# Nanobody substitutions against nitrous-oxide reductase

The target is nitrous-oxide reductase from Burkholderiales.

Target sequence, possibly a single domain: MNRIAHRRAFLAYTGALAFAGLAAWTSAAPARRVVPMVARKWTFVPGTVQARKGEVLLFQLTAPEVPMGFSLPDFKVRTDVVPGQPATLELVADKAGSFTYLCDVFCGEGHETMNGTLVVSE

Starting nanobody, numbered sequentially along the chain: QVQLVESGGALVQPGGSLRLSCAASGRTINDYNMRWYRQAPGKEREWVAYISYDKRYILYEDSVKGRFTISRDDARNTVYLQMNSLKPEDTAVYYCAAPRPRPDPGQVYWGQGTQVTVSS

Modelled complex:
């Protein structure tokens, strides 16, 4: 069983086929887990994210104070996170382990230690 | 790799204007969100201005809003900072910066900086 959270405001189709009033079977994408993430001086909240291998994560990132970055180097993904513009970053957790996420834009005094951990279990 | 060289810093009187340039080489910067920072003596480097690769997002630190303007010319591979109504507290070495786009965490491409001095 799968239901797609929040996606209805997005495109309303995961394809060209739609059926009013019934379960709309568009395409059978894996469920995305939304991970809200706030980048403040000088910490990510949350500082740890847990996932299972194969899970698709949709990070929803904000940075209320100064321009920052969010990077998961082991998955080769990043995005800028700027005040007034929430960012999204999709990640497929396709390998198990512990992986650092970090700010890759100089954001000031605590920049060098601004990181968190994605833990992907089997 | 991107190499960045800032220029245009000078000694200027309060109320004056300067235009800084940040010339990039090694790669085009048309995919990079670019930034200016400054560092006053004895202080930490602080963010000043930001411009996205597509110019849709332009942001300023509060103390420079309305006085400084960041812009880019991708055909010349250059970013600019127009500084008007300069004050003594704007005295600093000014740096432009680009993020590293690939997994070398915490790394930013910096230029060597250009000195701006505002004094009478």
């Amino acid at each position: 069983m799968n239901r797609i959270a929040h996606r209805r405001a997005f495109l309303a189709y995961t394809g060209a086929l739609a059926f009013a009033g019934l379960a709309a079977w568009t395409s059978a994408a894996p469920a995305r887990r939304v991970v809200p993430m706030v980048a403040r001086k000088w910490t990510f909240v949350p500082g740890t994210v847990q996932a299972r291998k194969g899970e698709v994560l949709l990070f929803q990132l904000t940075a209320p104070e100064v321009p920052m970055g969010f990077s998961l180097p082991d998955f080769k993904v990043r995005t800028d996170v700027v005040p007034g513009q929430p960012a999204t970053l999709e990640l497929v957790a396709d390998k198990a382990g512990s992986f650092t996420y970090l700010c890759d834009v100089f954001c000031g005094e605590g920049h060098e230690t601004m990181n968190g951990t994605l833990v992907v279990s089997e | 790799q991107v190499q960045l060289v800032e220029s245009g810093g000078a000694l200027v009187q309060p109320g004056g204007s300067l235009r800084l340039s940040c010339a990039a080489s090694g790669r085009t910067i048309n995919d990079y969100n670019m930034r200016w920072y400054r560092q006053a003596p004895g202080k930490e480097r602080e963010w000043v201005a930001y411009i996205s690769y597509d110019k849709r997002y332009i942001l300023y630190e509060d103390s420079v809003k309305g006085r400084f303007t960041i812009s880019r010319d991708d055909a010349r591979n250059t970013v600019y900072l127009q500084m008007n109504s300069l004050k003594p507290e704007d005295t600093a070495v000014y740096y432009c910066a680009a993020p590293r786009p690939r997994p070398d965490p915490g790394q930013v491409y910096w230029g060597q900086g250009t000195q701006v001095t505002v004094s009478s």

Every verdict on binding comes from a predicted interface, so structures and outcomes alike are computed, not measured.

## CDR2 and CDR1

What happens when Y50D replaces an aromatic ring in the binder's CDR2 with a short acidic side chain?

Result: The substitution is predicted to impair binding, so the starting design remains the incumbent, the best so far. Neither design is placed reliably on the target, so contacts cannot explain the difference.

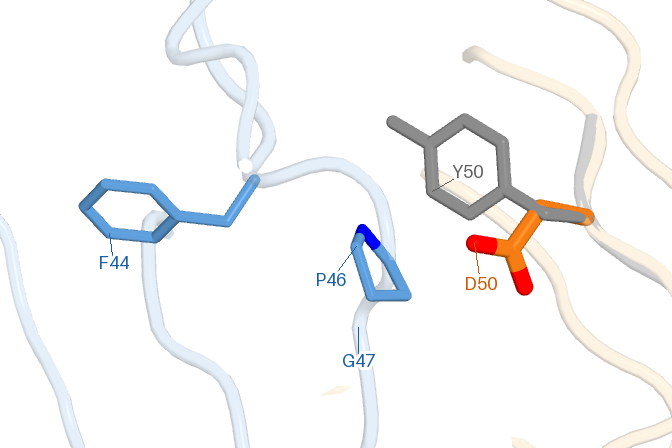
Y50D near target Phe44, Pro46 and Gly47, with the old binder laid onto the new pose, the old side chain gray, the new one orange and target residues blue. Throughout, dashed lines are the polar contacts of just the one model drawn; the text counts only contacts that most of the models share.

How does N33L fare, trading a polar amide in CDR1 for a hydrophobic side chain?

Result: It scores below the incumbent and is dropped. The binder's placement is uncertain with either residue, which leaves the cause open.

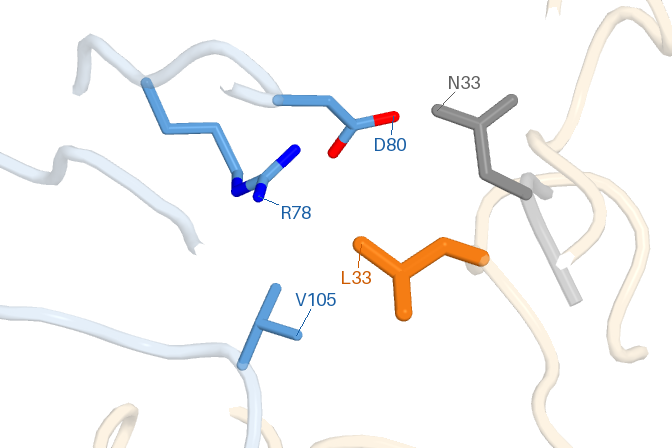
N33L with target Arg78, Asp80 and Val105.

## The CDR3 loop

What does R100P do, putting proline in place of a long, positively charged side chain?

Result: The design is far more likely to bind, by the model, and becomes the incumbent. Where there was no dependable pose, binder Pro100 now rests against target Arg78 and hydrogen-bonds to it through its own backbone. Proline restricts backbone rotation, so it may hold CDR3 in a shape that fits this target strand. Removing a positive charge near Arg78 could also help.

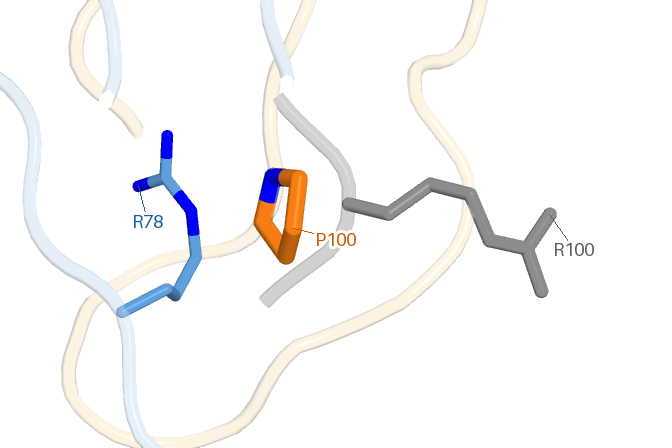
R100P with target Arg78, the old binder laid onto the new pose.

Further along the loop, what follows when P105G exchanges proline for glycine?

Result: This step is predicted to be severely damaging, and Pro105 stays. The proline lies against target Lys76 and Val77, whereas glycine only grazes target Pro73 and Leu102. The binder shifts, losing the salt bridge from its Arg35 to target Asp80, the contact of its Pro99 with target Val105, and its Pro100 backbone bond. New hydrogen bonds from binder Tyr50 and Tyr57 apparently do not compensate. The proline ring probably supplies both packing surface and stiffness.

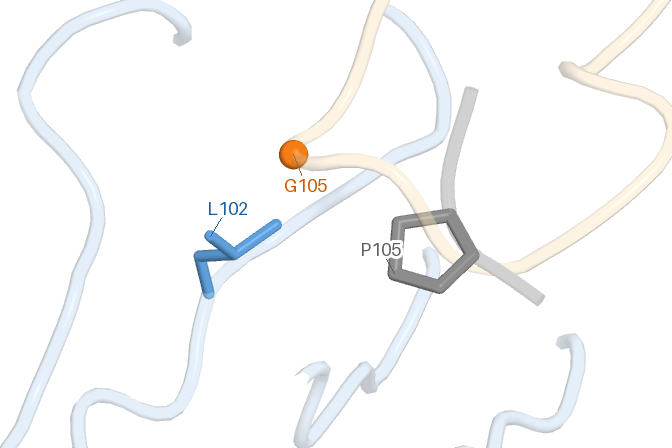
P105G with target Leu102, the old binder laid onto the new pose.

How does the loop respond to R102L, which swaps a charged side chain for a shorter, nonpolar one?

Result: The variant is less likely to bind, by the model, and is set aside. Binder Arg102 lies along target Thr79 and hydrogen-bonds to the backbone of target Thr88. Leucine contacts target Arg78 and Thr79, but its side chain cannot donate a hydrogen bond, which may be the cost.

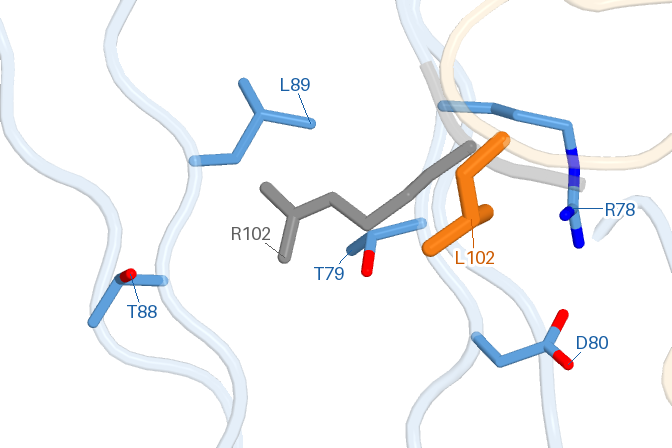
R102L with target Arg78, Thr79, Asp80, Thr88 and Leu89.

## The middle of CDR2

What is the effect of Y53D, a change from tyrosine to aspartate?

Result: It is predicted to be tolerated, scoring about level with the incumbent, which keeps Tyr53. Neither residue has a lasting contact with the target, consistent with so large a chemical change mattering so little.

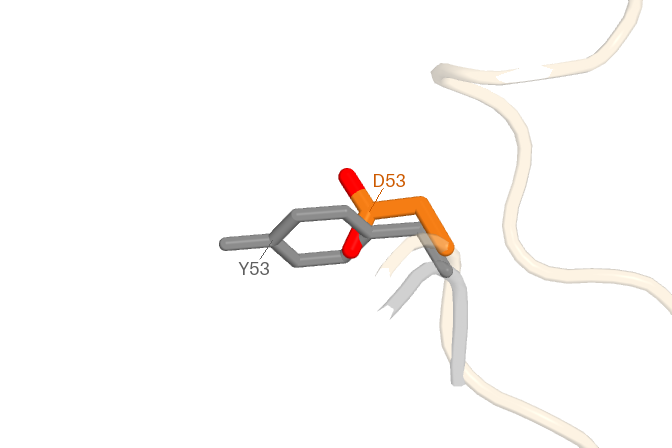
Y53D, with no target residue near enough to draw.

And what of R56G, which removes a charged side chain altogether?

Result: The substitution is predicted to improve binding and joins R100P in the incumbent. Neither arginine nor glycine engages the target consistently here, so direct contacts do not explain the gain. Elsewhere, binder Arg35 picks up target Pro67 and a hydrogen bond to the backbone of target Met68, while binder Leu59 leaves target Val82. Glycine may let CDR2 settle differently.

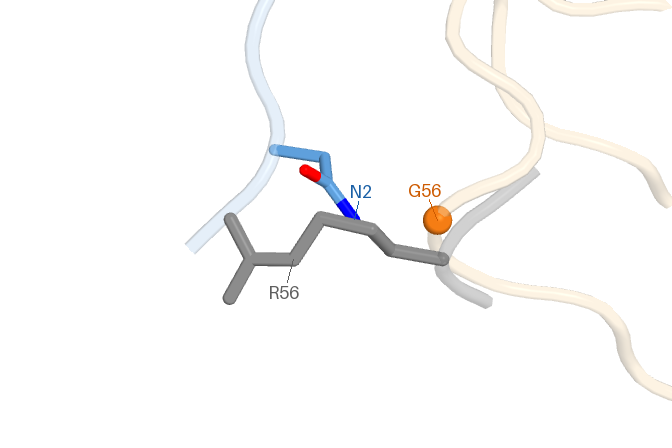
R56G with target Asn2.

## Position 35 in CDR1

What happens when R35I replaces arginine with a compact, branched hydrophobic residue?

Result: The design scores above the incumbent, and R35I is carried forward. Binder Arg35 had a salt bridge with target Asp80, a hydrogen bond to the Met68 backbone, and packing against Pro67 and Val105. Isoleucine merely brushes Val105, but binder Tyr50 gains a hydrogen bond to Asp80. Perhaps arginine is costly to bury or competes with the tyrosine for that carboxylate. A residue with more contacts need not be the one the model prefers.

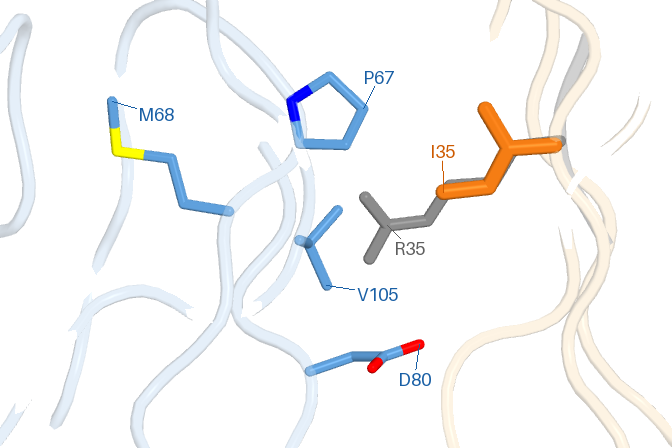
R35I with target Pro67, Met68, Asp80 and Val105.

How does a polar residue of similar size compare, in I35N?

Result: It is predicted to be damaging, so Ile35 stays. A faint contact with target Val105 gives way to an equally faint one with target Pro67, and binder Tyr50 loses its bond to target Asp80. Binder Glu44 also moves away from the like-charged target Glu109, without rescuing the design. Of the residues tried at position 35, only isoleucine comes with the Tyr50 bond, suggesting that its value lies in accommodating that tyrosine.

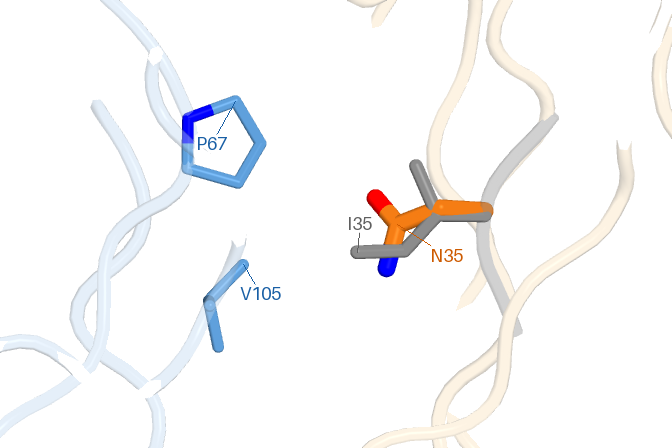
I35N with target Pro67 and Val105.

## CDR3 and CDR2 along the target strand

With Gly56 and Ile35 now in the binder, what does P100R do by restoring the starting arginine?

Result: The variant scores far below the incumbent and is discarded. The proline's packing and backbone bond with target Arg78 disappear, and arginine only skims target Asp104. As the pose moves, binder Arg102 loses target Thr79 and Thr88, and binder Pro103 loses its backbone-to-backbone hydrogen bond with Arg78. Other contacts form, but Pro100 appears to organize this whole stretch of CDR3.

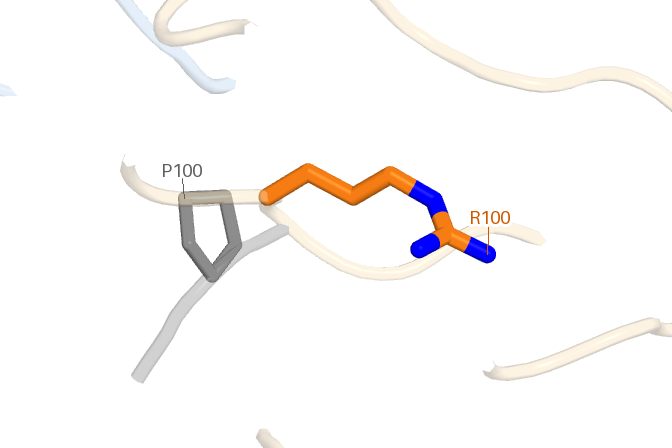
P100R, the old binder laid onto the new pose, with no target residue near enough to draw.

What comes of Y50L, which puts an aliphatic side chain in place of the CDR2 tyrosine?

Result: By the model, this design is much less likely to bind, and Tyr50 is retained. Tyrosine hydrogen-bonds to target Asp80 and sits against both Asp80 and Val82, while leucine contacts target Pro67 instead. Binder Tyr57 also loses its hold on target Pro83 and Gly84, and binder Leu59 moves from Pro83 to Val82. Tyr50 seems both to satisfy the carboxylate and to position the rest of CDR2.

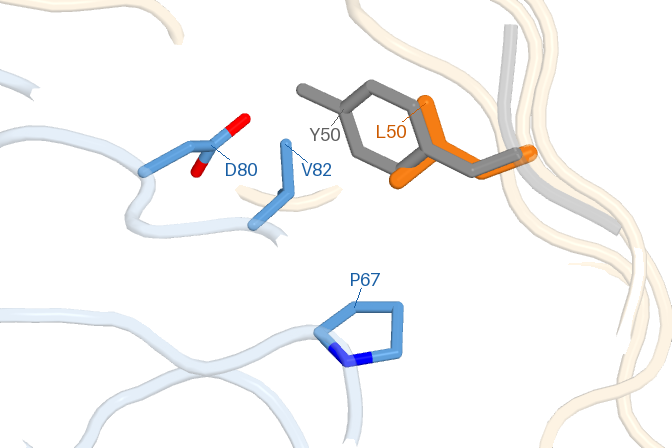
Y50L with target Pro67, Asp80 and Val82.

How does CDR3 take P103D, a change from proline to aspartate?

Result: Predicted binding is essentially unchanged, and the incumbent keeps Pro103. Both residues make the backbone-to-backbone hydrogen bond with target Arg78. Aspartate adds a further bond to that backbone and a contact with target Val77, while binder Arg102 switches from packing against target Thr79 to hydrogen-bonding with it. The shared backbone pairing may matter more here than the side chain.

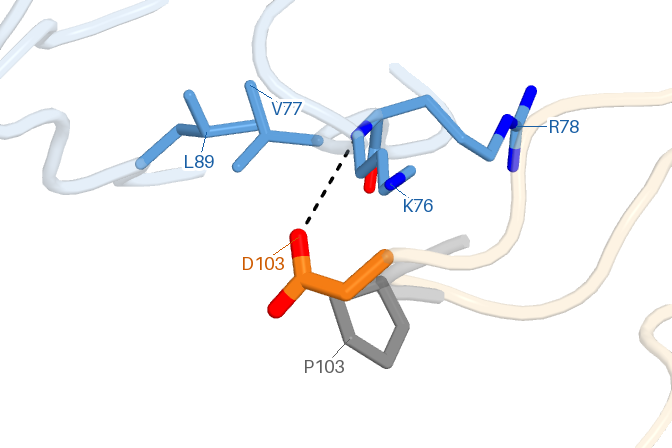
P103D with target Lys76, Val77, Arg78 and Leu89.

What about P99A, which leaves a methyl group where the proline ring was?

Result: This step is predicted to impair binding and is not kept. Binder Pro99 nestles against target Val105, whereas alanine scarcely reaches Val105 or Asp80. Although binder Asn33 gains packing against Asp80, the looser hydrophobic fit, and perhaps a more flexible loop, seem to outweigh it.

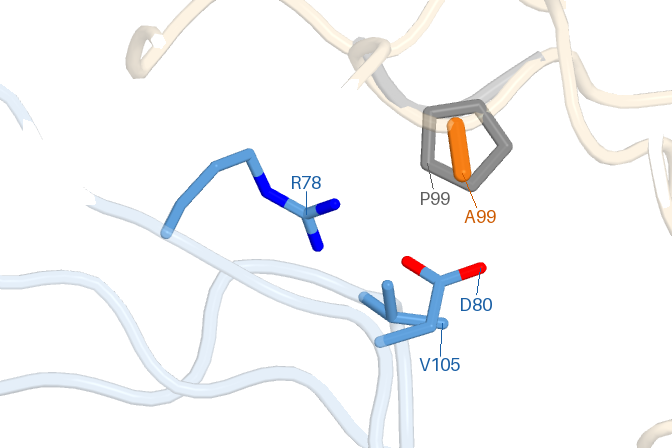
P99A with target Arg78, Asp80 and Val105.

What happens with P100G, which leaves this position with neither a ring nor a charge?

Result: Glycine scores below the incumbent's proline, which stays. Firm contact with target Arg78 dwindles to a light touch on Arg78 and Asp104. The pose changes, and binder Arg102 and Pro103 lose the same strand contacts as with P100R, while binder Gly106 and Val108 find target His111 and Phe106, respectively. Since both glycine and arginine disturb the loop, avoiding a positive charge is unlikely to be proline's only merit. Its shape probably counts too.

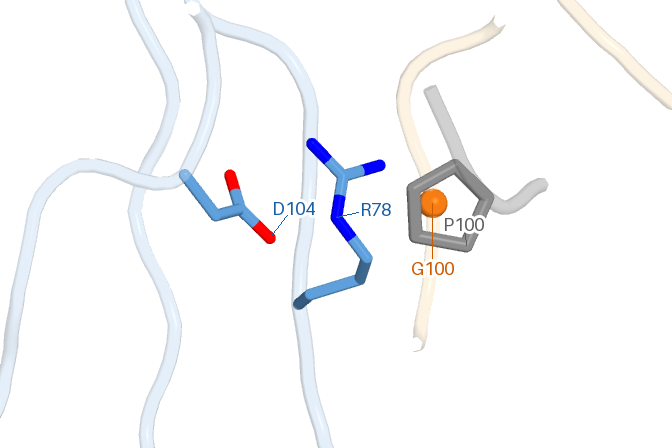
P100G with target Arg78 and Asp104, the old binder laid onto the new pose.

## CDR2 and the target loop around Val82

How does Y57Q fare, replacing an aromatic side chain with a flexible amide?

Result: The model makes this variant less likely to bind, so Tyr57 remains. The tyrosine spreads across target Val82, Gly84 and Gln85 and hydrogen-bonds to the backbone of target Pro83. Glutamine packs and hydrogen-bonds only with Gln85, and binder Leu59 slips from Pro83 to Val82. A broad ring seems better suited to covering this loop.

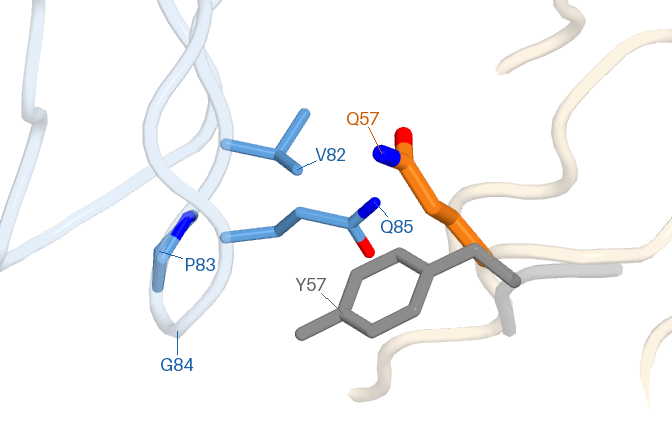
Y57Q with target Val82, Pro83, Gly84 and Gln85.

What does Y50M do, with a hydrophobic side chain longer and more pliable than leucine?

Result: It is predicted to be strongly damaging, and the incumbent stands. Methionine keeps the contact with target Val82 and adds Pro67, but loses the packing and hydrogen bond with Asp80. Binder Tyr57 again lets go of target Pro83 and Gly84. Hydrophobic contact alone appears insufficient here, although these substitutions do not separate the role of tyrosine's ring from that of its hydroxyl.

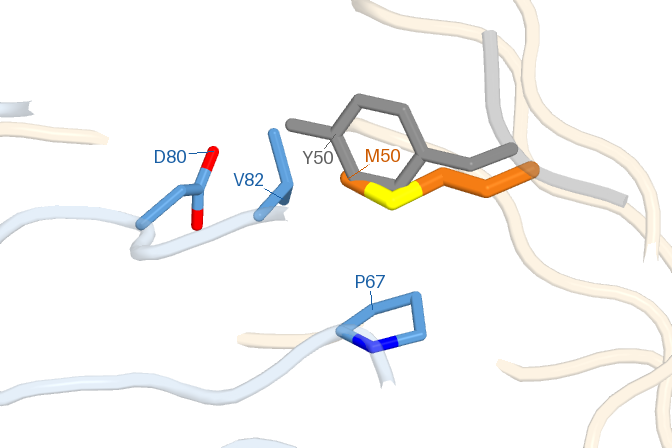
Y50M with target Pro67, Asp80 and Val82.

## The whole interface

The best design overall carries R35I, R56G and R100P, and by the model it is far more likely to bind than the start, with a confidently predicted interface.

Final sequence: QVQLVESGGALVQPGGSLRLSCAASGRTINDYNMIWYRQAPGKEREWVAYISYDKGYILYEDSVKGRFTISRDDARNTVYLQMNSLKPEDTAVYYCAAPPPRPDPGQVYWGQGTQVTVSS

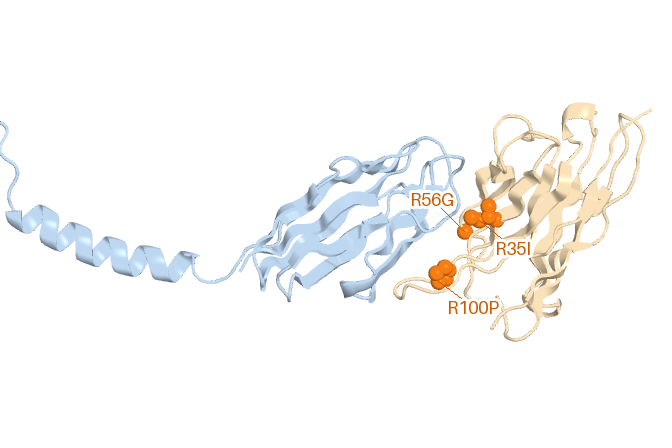
The final complex, with the target pale blue, the binder pale orange and the side chains that differ from the start as orange spheres.

What does this target want from a binder? Along the target strand around Arg78, the predictions favor a firmly shaped CDR3. Binder Pro100 and Pro105 matter most there, supported by Pro99 against target Val105 and by Arg102, a long hydrogen-bond donor reaching the backbone of target Thr88. Binder position 103 pairs through its backbone and accepts proline or aspartate.

In CDR2, they favor tyrosine at position 50 for target Asp80 and Val82, and at position 57 for the adjoining target loop. Isoleucine at binder position 35 and glycine at 56 seem to help indirectly. The binder's framework also contributes in the model, with Tyr37, Arg45 and Trp110 around target Phe106 and Trp47 against target Val66 and Pro67, though no step tests these contacts.

Above all, the predictions argue against arginine at binder position 100, glycine at 105, and leucine or methionine at 50. Each of these disrupts neighbouring contacts as well as its own.